Notes on a minibinder for formate dehydrogenase from Methanosarcinales

The most distinctive residue of this site is a tryptophan on the target, a broad, flat aromatic side chain that several parts of the binder touch at once. The target is formate dehydrogenase from Methanosarcinales, and the sequence used may be only one domain of it. The binder is a minibinder of 77 residues. Nothing here comes from the bench: the structures are computed, and each effect is called from how a structure prediction model rates the interface.

Target sequence: MRFVIDVGKCIDCGGCWVACKDINNVMEGIERIRIVTLNEGKSGEKNVPIQCFHCDHPACMLVCPQEAITKRDDGIVLVNQDKCVGCRYCLWACPYGTPQFKKMGSVMEKCTYCVERIDSGLRPACGGFCATKAIFAGKSASEVDTKASSIGAARVKGPTNPDAAYKGVTL

Starting binder sequence: DKMKKEKEIFNEIQKKGFNFSELLSFSAIASKKLYPNEKPSKILKRLKKIFKKNGIPFDEDNEPTEEQKKYFLKKLQ

The two are predicted to dock like this:
Amino acid sequence: MRFVIDVGKCIDCGGCWVACKDINNVMEGIERIRIVTLNEGKSGEKNVPIQCFHCDHPACMLVCPQEAITKRDDGIVLVNQDKCVGCRYCLWACPYGTPQFKKMGSVMEKCTYCVERIDSGLRPACGGFCATKAIFAGKSASEVDTKASSIGAARVKGPTNPDAAYKGVTL
Amino acid sequence: DKMKKEKEIFNEIQKKGFNFSELLSFSAIASKKLYPNEKPSKILKRLKKIFKKNGIPFDEDNEPTEEQKKYFLKKLQ
Repeated sequence: MRFVIDVGKCIDCGGCWVACKDINNVMEGIERIRIVTLNEGKSGEKNVPIQCFHCDHPACMLVCPQEAITKRDDGIVLVNQDKCVGCRYCLWACPYGTPQFKKMGSVMEKCTYCVERIDSGLRPACGGFCATKAIFAGKSASEVDTKASSIGAARVKGPTNPDAAYKGVTL
Repeated sequence: DKMKKEKEIFNEIQKKGFNFSELLSFSAIASKKLYPNEKPSKILKRLKKIFKKNGIPFDEDNEPTEEQKKYFLKKLQ
């Protein structure tokens, strides 16, 4: 498991995507983590942080003709931007729409689980800058699994077997 | 044999009313399971032929609509 998100705690403050853009030097106009509003202006309105789920069976990897997308042994899914030609097949194949492109032909951006921070023994920035602690992203999969169980978060369903769990919404 | 099974799986997935990205994801995973040593470029070429034959082509000259990129979130609404 890579992410546990308690939707009931999200206040749409933007701390997560601001921190992500700053720490990861994300290009202007792109957000690797986005807050999606469900039932906007209606009963049951919810703010849902959505990022790459680092799936067990990433369809994005299966359709990348440049073989730019890989899954590490620790489960982190990455794009090698030097190989990326901006074809967008990964976006076509992602059920969650998490690969981002600024314009046609630009290289793909998505959540990297802050891999440089992980490799340095740190946590992903989005969880650390979430003021309400709605986002939990840990150093290890077992730590995140424990968090998911402790709050009763349910794993996201889908063909790719996503490595994220949500409380307060069924995804 | 494998090509026939791949097309049958595609048709069963399509009958379930999944949106485009779900259909493509399931199809790519099924294709990889049937052809475990095949490179992504070959899988992609075969899927593009299947999708085009079924009237739902995809290619690198276009991008998914915002609705296609967010389809699963719309199912929750």

That tryptophan is the target's Trp92. In the starting model, the binder's second helix lays Phe20 and Leu24 against it, and the side chain of Ser21 hydrogen-bonds to its backbone. Further along this helix, Ile29 rests on the target's Pro159 and Thr160, and Lys32 on its Leu62. The binder's third helix covers the target's Pro65 and Tyr89. A binder loop, residues 58 to 64, runs past the target's Arg88, Tyr89 and Trp92, and the last helix sets Phe72, Leu73 and Leu76 among target residues such as Val36, Leu38, Ile50, Tyr96 and Leu171. This design is the first baseline.

The first variant joins two binder mutations, Phe20Tyr and Lys70Trp, and the result is a large predicted loss. In the baseline, Phe20 lies against the target's Trp92, while Lys70, on the last helix, only grazes the target's Arg34. The model finds no placement of the variant it can trust, so neither new side chain has contacts to interpret. The two mutations can't be told apart, and the baseline stays.

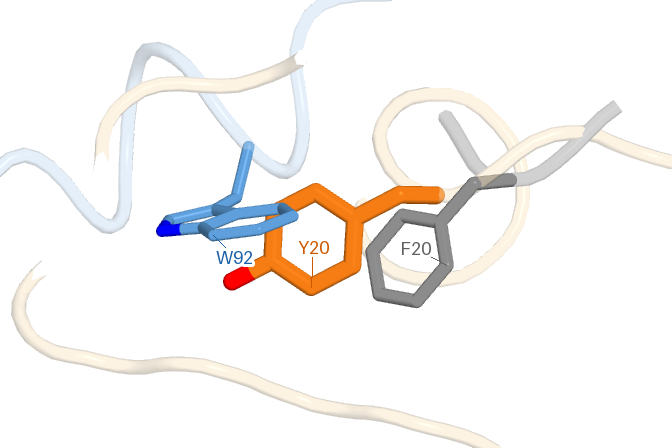
Close-up of Phe20Tyr laid onto the earlier design's pose, with the old side chain gray, the new one orange and the target's Trp92 blue. Here and below, any dashes link polar atoms that lie close in one sampled model; a bond that most other predictions lack is treated as absent in the text.

Ile29Glu, on the binder's second helix, brings a large predicted loss. Ile29 sits against the target's Pro159 and Thr160, and with glutamate the model no longer settles on a reliable pose. A likely reason is charge: a carboxylate has little to gain where a greasy side chain was resting on proline. The baseline is kept.

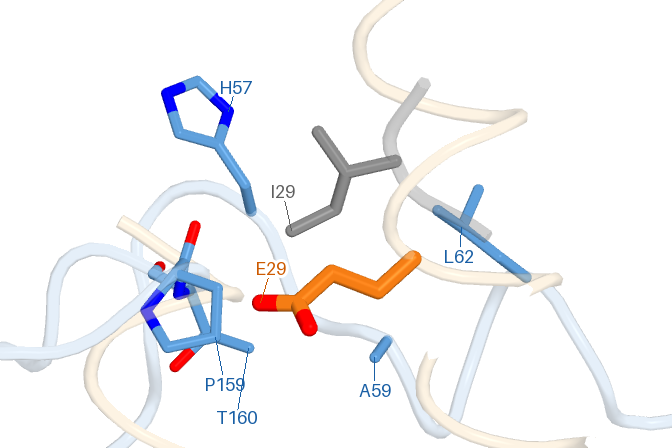
Close-up of Ile29Glu laid onto the earlier design's pose, with the target's His57, Ala59, Leu62, Pro159 and Thr160.

Glu63Gln, in the binder's loop, gives a predicted gain and becomes the new baseline. Glu63 packs against the target's Arg88; Gln63 turns up against Trp92 instead. The gain doesn't come from a longer list of contacts, since the binder's Glu60 loses its packing on the target's Cys87 and Tyr89, and Phe72 loses Leu171. Perhaps a neutral amide simply sits more easily beside the tryptophan than a charged group does.

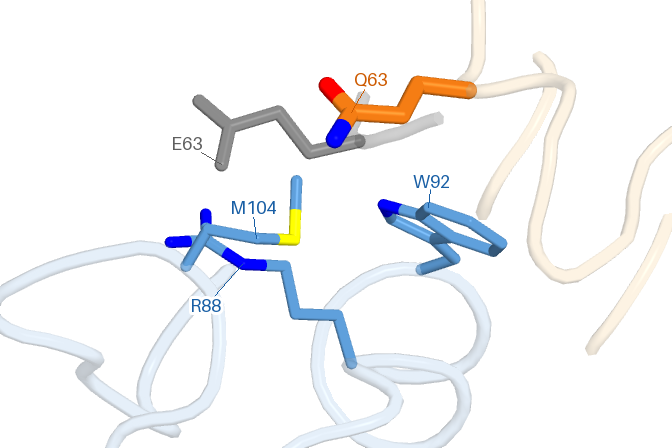
Close-up of Glu63Gln, the old binder laid onto the new pose, with the target's Arg88, Trp92 and Met104.

Ser25Trp and Asn62Phe are tested together, and a large predicted loss follows. Ser25 is a small residue of the second helix, packed on the target's Pro95; Asn62, in the loop, just brushes Trp92. With both made large and aromatic, the predicted complex has no dependable arrangement. Sheer size is the probable problem, though the pair doesn't show at which position. The baseline doesn't change.

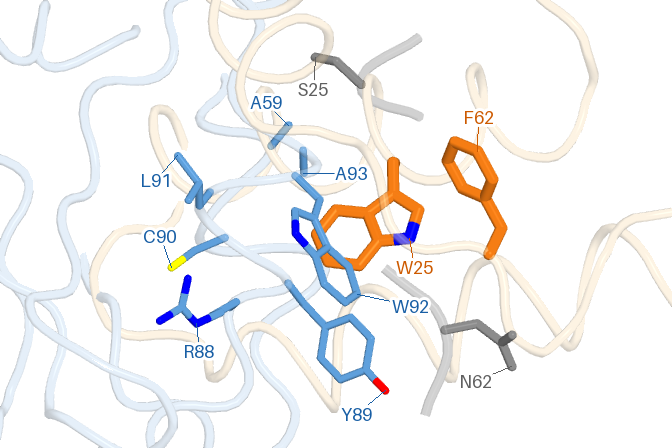
Close-up of Ser25Trp and Asn62Phe laid onto the earlier design's pose, with target residues including Arg88, Tyr89, Trp92 and Ala93.

With Ser21Phe and Leu44Phe combined, the model again predicts a large loss. Phe21 packs on the target's Trp92, but the hydrogen bond from the Ser21 side chain to that residue's backbone is gone. Phe44, on the third helix, keeps the target's Tyr89 and trades Pro65 for Val63. Nearby, the binder's Lys48 loses its hydrogen bond to Tyr89 and Phe58 its packing there, while Ser25 gains a side-chain hydrogen bond to the backbone of Ala93. The lost polar contacts may weigh more than the added aromatic surface. The baseline stands.

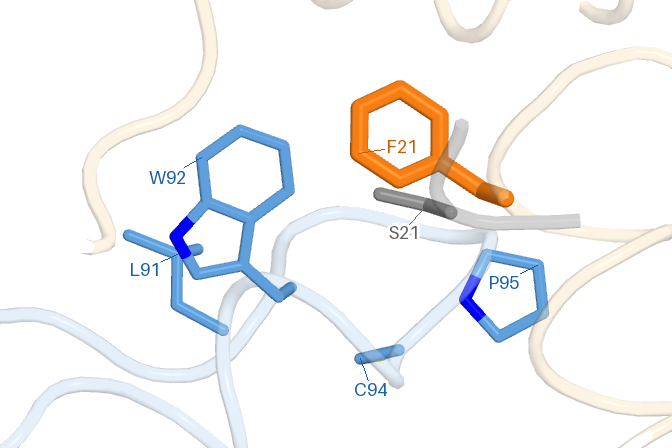
Close-up of Ser21Phe with the target's Leu91, Trp92, Cys94 and Pro95.

Asn62Pro, tried alone in the loop, is a predicted loss. Asn62 scarcely meets the target's Trp92, whereas Pro62 packs on Arg88, Tyr89 and Trp92. The neighboring Pro64 of the binder gives up Trp92 in the process. More contact at one position does not bring a better interface here, and the contacts don't fully explain why. The baseline remains.

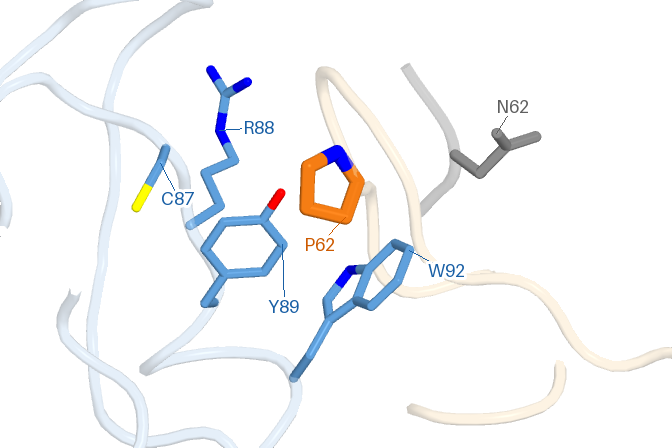
Close-up of Asn62Pro, the old binder laid onto the new pose, with the target's Cys87, Arg88, Tyr89 and Trp92.

Phe20Tyr returns, this time with Gln63Met, and this variant too is a predicted loss. Both new side chains pack on the target's Trp92, where Phe20 had only a light touch and Gln63 was already packed. The binder's Leu44 gains Val63, and Phe72 gains Phe53 and Leu171, but Phe58 lets go of Trp92. These contacts don't account for the result, and neither mutation can be blamed alone. The baseline holds.

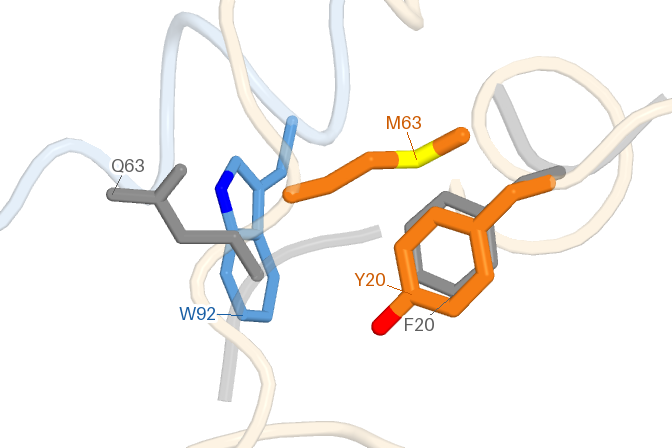
Close-up of Gln63Met and Phe20Tyr, the old binder laid onto the new pose, with the target's Trp92.

Lys32Met, near the end of the second helix, produces a large predicted loss. Both the lysine and the methionine pack on the target's Leu62, and the binder's Ile29 even gains His57. Nothing in the contacts explains so large a drop; all that is certain is that a positive charge has been removed. The baseline is unchanged.

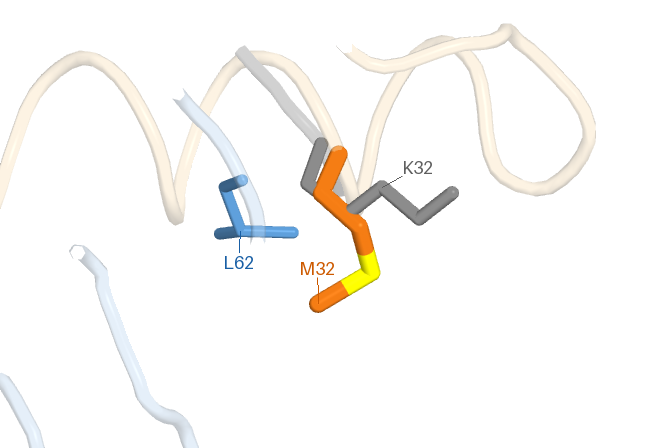
Close-up of Lys32Met with the target's Leu62.

Ser21Leu and Gln63Met make up the next variant, which shows a large predicted loss. Ser21 bonds through its side chain to the backbone of the target's Trp92, and Gln63 packs on the same residue. The model offers no convincing pose once both are replaced. Leucine cannot make a side-chain hydrogen bond, which may be part of the cause, but the methionine is not excluded. The baseline is retained.

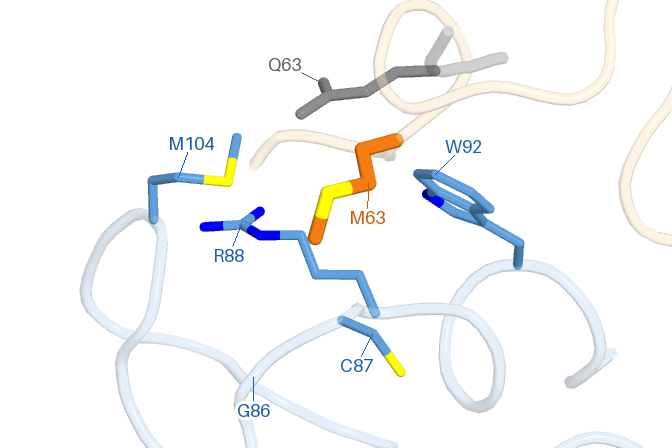
Close-up of Gln63Met laid onto the earlier design's pose, with the target's Gly86, Cys87, Arg88, Trp92 and Met104.

Asp61Ala in the loop and Lys69Ser on the last helix, introduced as a pair, give a predicted gain and are both carried forward. Position 61 has no lasting contact with the target before or after. At 69, the lysine has none either, while Ser69 hydrogen-bonds to the target's Arg34 and to the backbone of Tyr96 and Gly97, and packs on Ile50. A small neutral hydroxyl probably suits the space beside Arg34 better than a second positive charge. The binder's Gln68 also gains packing and a side-chain hydrogen bond at Pro95, and Pro40 reaches Val63. The contacts point to Ser69, but the pair doesn't prove it.

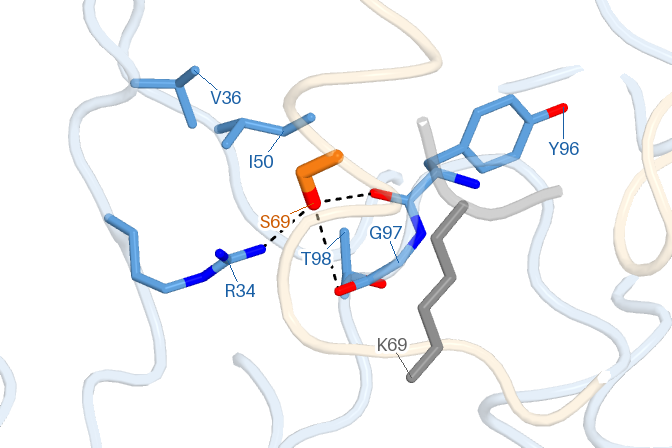
Close-up of Lys69Ser, the old binder laid onto the new pose, with target residues including Arg34, Ile50, Tyr96 and Gly97.

Lys70Leu, one position along, is a predicted loss. Lys70 packs on the target's Val36; Leu70 packs on Arg34, and a greasy side chain is a poor match for that charge. The binder's Lys48 gains Tyr89 and Phe72 gains Pro95, but Pro40 loses Val63, Ser41 loses Pro65 and Pro64 loses Leu91. The baseline stays in place.

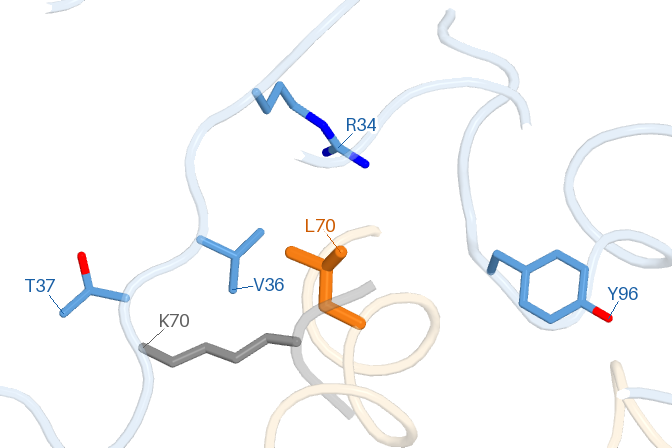
Close-up of Lys70Leu with the target's Arg34, Val36, Thr37 and Tyr96.

Asn62Pro on this newer baseline is once more a predicted loss. Proline, like asparagine, hardly reaches the target's Trp92. Elsewhere, the binder's Lys48 gains Tyr89 and Leu76 gains Val169, while Phe72 and Leu73 both lose Leu171. That weakened packing on the last helix may contribute. The baseline is not replaced.

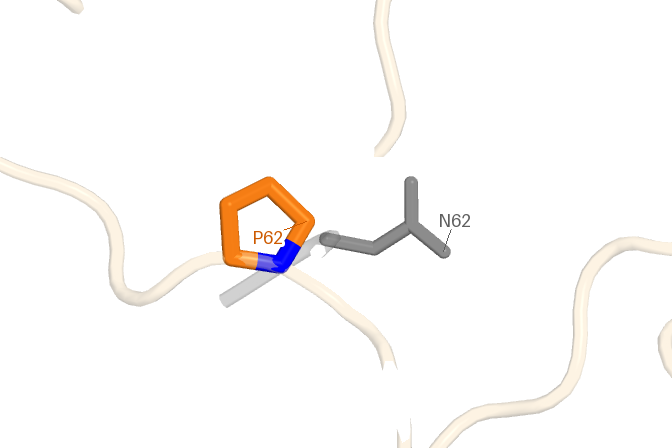
Close-up of Asn62Pro, with no target residue close enough to be drawn.

Thr65Ser, at the end of the loop, yields a predicted gain and sets a new baseline. Thr65 has no stable contact with the target. Ser65 hydrogen-bonds to the target's Arg34 and to the backbone of Gly97 and Pro99, and packs on Leu91 and Gln100. Serine keeps the hydroxyl but is smaller, which may let it come closer. The binder's Ser25 regains its hydrogen bond to the backbone of Ala93 and Phe72 gains Ile50, at the cost of Gln63 and Pro64 leaving Trp92.

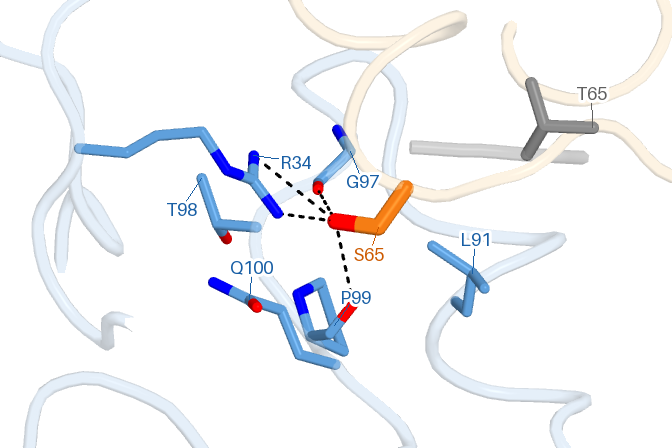
Close-up of Thr65Ser, the old binder laid onto the new pose, with target residues including Arg34, Leu91, Gly97, Pro99 and Gln100.

Ser65Thr and Ser69Lys, made together, restore two earlier residues and bring a predicted loss. Both serines give up their hydrogen bonds to the target's Arg34 and to nearby backbone, and neither replacement finds a steady contact. The binder's Ser25 and Gln68 also lose their hydrogen bonds, though Pro64 regains Trp92 and Phe72 regains Pro95. Added bulk at 65 and added charge at 69 are both plausible causes. The baseline keeps its serines.

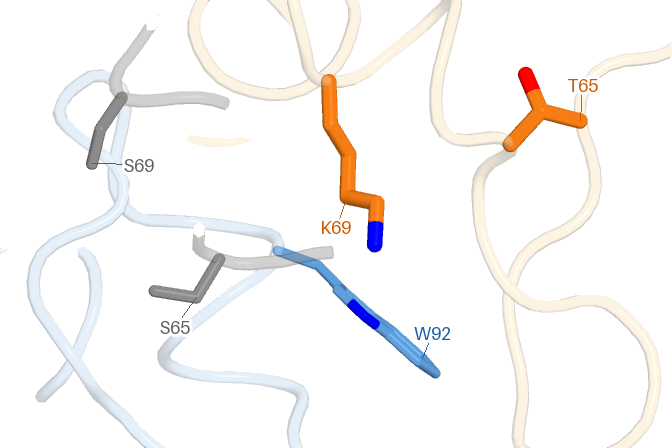
Close-up of Ser69Lys and Ser65Thr, the old binder laid onto the new pose, with the target's Trp92.

Asn62Pro, on the serine-bearing baseline, leaves the prediction essentially level. Pro62 now packs on the target's Trp92, which Asn62 barely meets, yet this contact earns nothing visible. The mutation is not adopted.

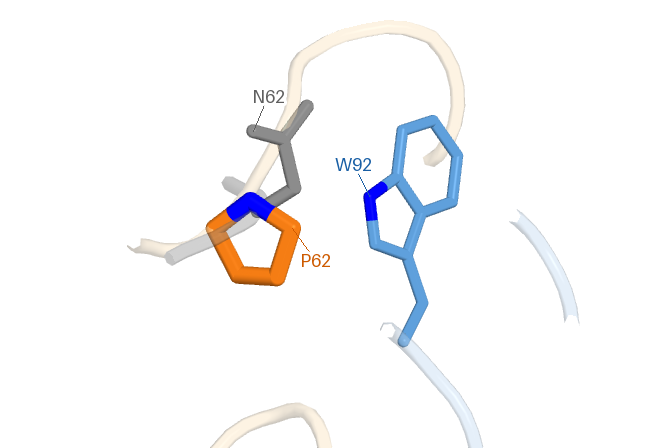
Close-up of Asn62Pro with the target's Trp92.

Ser25Val and Asn62Trp, as a pair, cause a large predicted loss. Ser25 hydrogen-bonds to the backbone of the target's Ala93 and packs on Pro95, while Asn62 only skims Trp92. No pose of the variant is trustworthy. Both new side chains are bulkier than the old, a likely source of trouble, but the two effects stay entangled. The baseline survives.

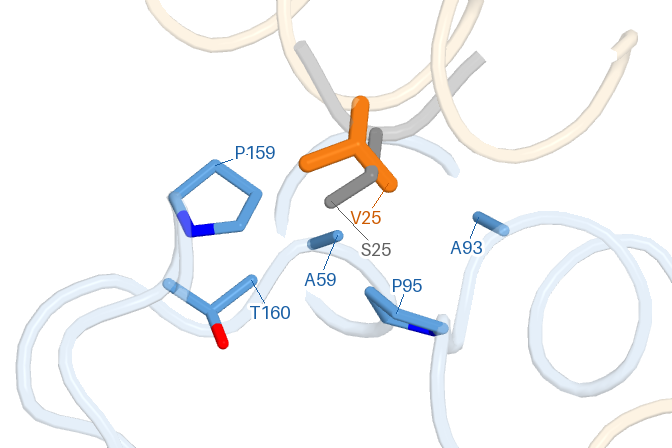
Close-up of Ser25Val with the target's Ala59, Ala93, Pro95, Pro159 and Thr160.

Ser25Ala together with Lys70Leu gives a predicted gain, and both mutations enter the baseline. Ala25 loses the hydrogen bond to Ala93 but packs on the target's Pro95 and Pro159, so a small nonpolar side chain seems to be welcome there. Leu70 now lies on Gly97 rather than against Arg34. The binder's Gln63 and Pro64 return to Trp92 and Ser69 touches Leu91, while Phe20 leaves Trp92, Pro40 leaves Val63 and Ser65 loses its bond to Arg34. Lys70Leu alone was a loss on an older baseline, which hints at Ala25 without settling the matter.

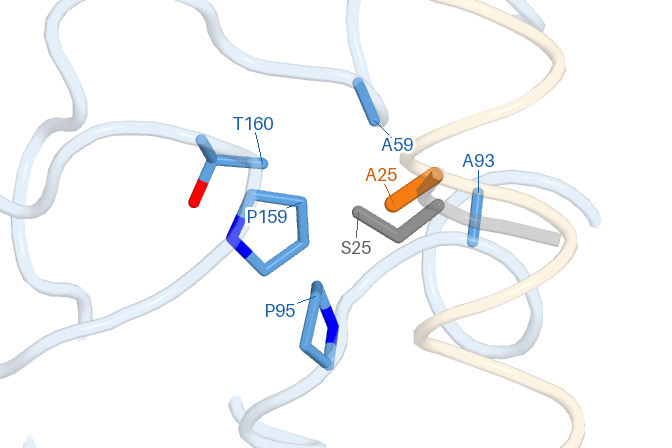
Close-up of Ser25Ala with the target's Ala59, Ala93, Pro95, Pro159 and Thr160.

Gln63His is a predicted loss. Both side chains pack on the target's Trp92, but the binder shifts as a whole. Gln68 gains Pro95 and Gly97, whereas Ala25 loses Pro159, Ser69 loses Leu91 and Leu70 loses Gly97. The bulkier, aromatic histidine may force this shift. The baseline is left as it was.

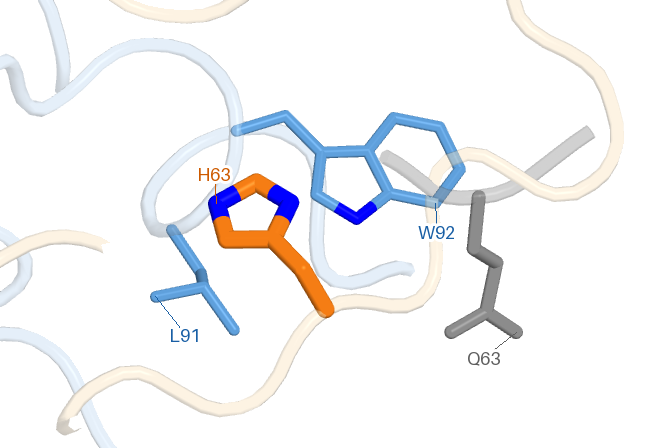
Close-up of Gln63His, the old binder laid onto the new pose, with the target's Leu91 and Trp92.

The best design overall is therefore the baseline with Ser25Ala, Asp61Ala, Glu63Gln, Thr65Ser, Lys69Ser and Lys70Leu, a large predicted gain over the start.

Final binder sequence: DKMKKEKEIFNEIQKKGFNFSELLAFSAIASKKLYPNEKPSKILKRLKKIFKKNGIPFDEANQPSEEQSLYFLKKLQ

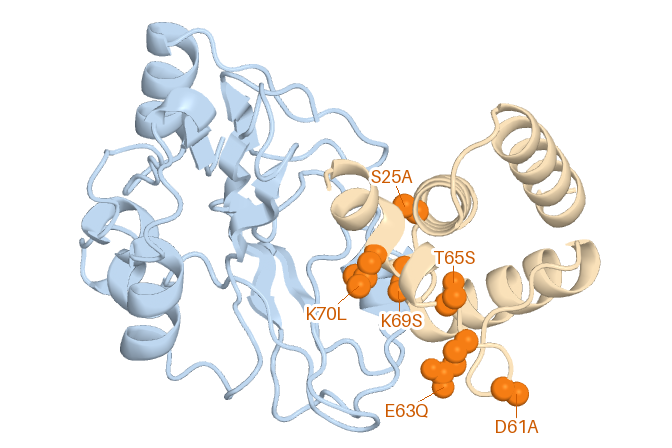
The whole final complex, target pale blue and binder pale orange, with the side chains that differ from the start as orange spheres.

What the predictions favor begins with the binder's second helix. Position 21 should stay serine, whose side chain bonds to the backbone of the target's Trp92; both larger, nonpolar replacements fail, though each came with a partner. Position 25, near Pro95 and Pro159, favors a small residue, serine or alanine, and the variants with tryptophan or valine there fail. Position 29 needs a nonpolar side chain against Pro159 and Thr160, not a negative charge. Lysine is worth keeping at 32, for reasons the contacts don't show. Phe20Tyr appears only in losing pairs, so it has no support but no clean test.

In the loop, glutamine at 63 is preferred beside Trp92 over glutamate and histidine, and methionine appears only in losing pairs. Proline at 62 never helps, even when it adds contact. Near Arg34 and the Gly97 backbone, small hydroxyl side chains do best: serine at 65 on its own evidence, and serine at 69 with the caution that it was always changed alongside another residue. Leucine at 70 seems to depend on its surroundings. What to avoid is bulk where the fit is close, added positive charge beside Arg34, and the assumption that more contacts mean stronger predicted binding.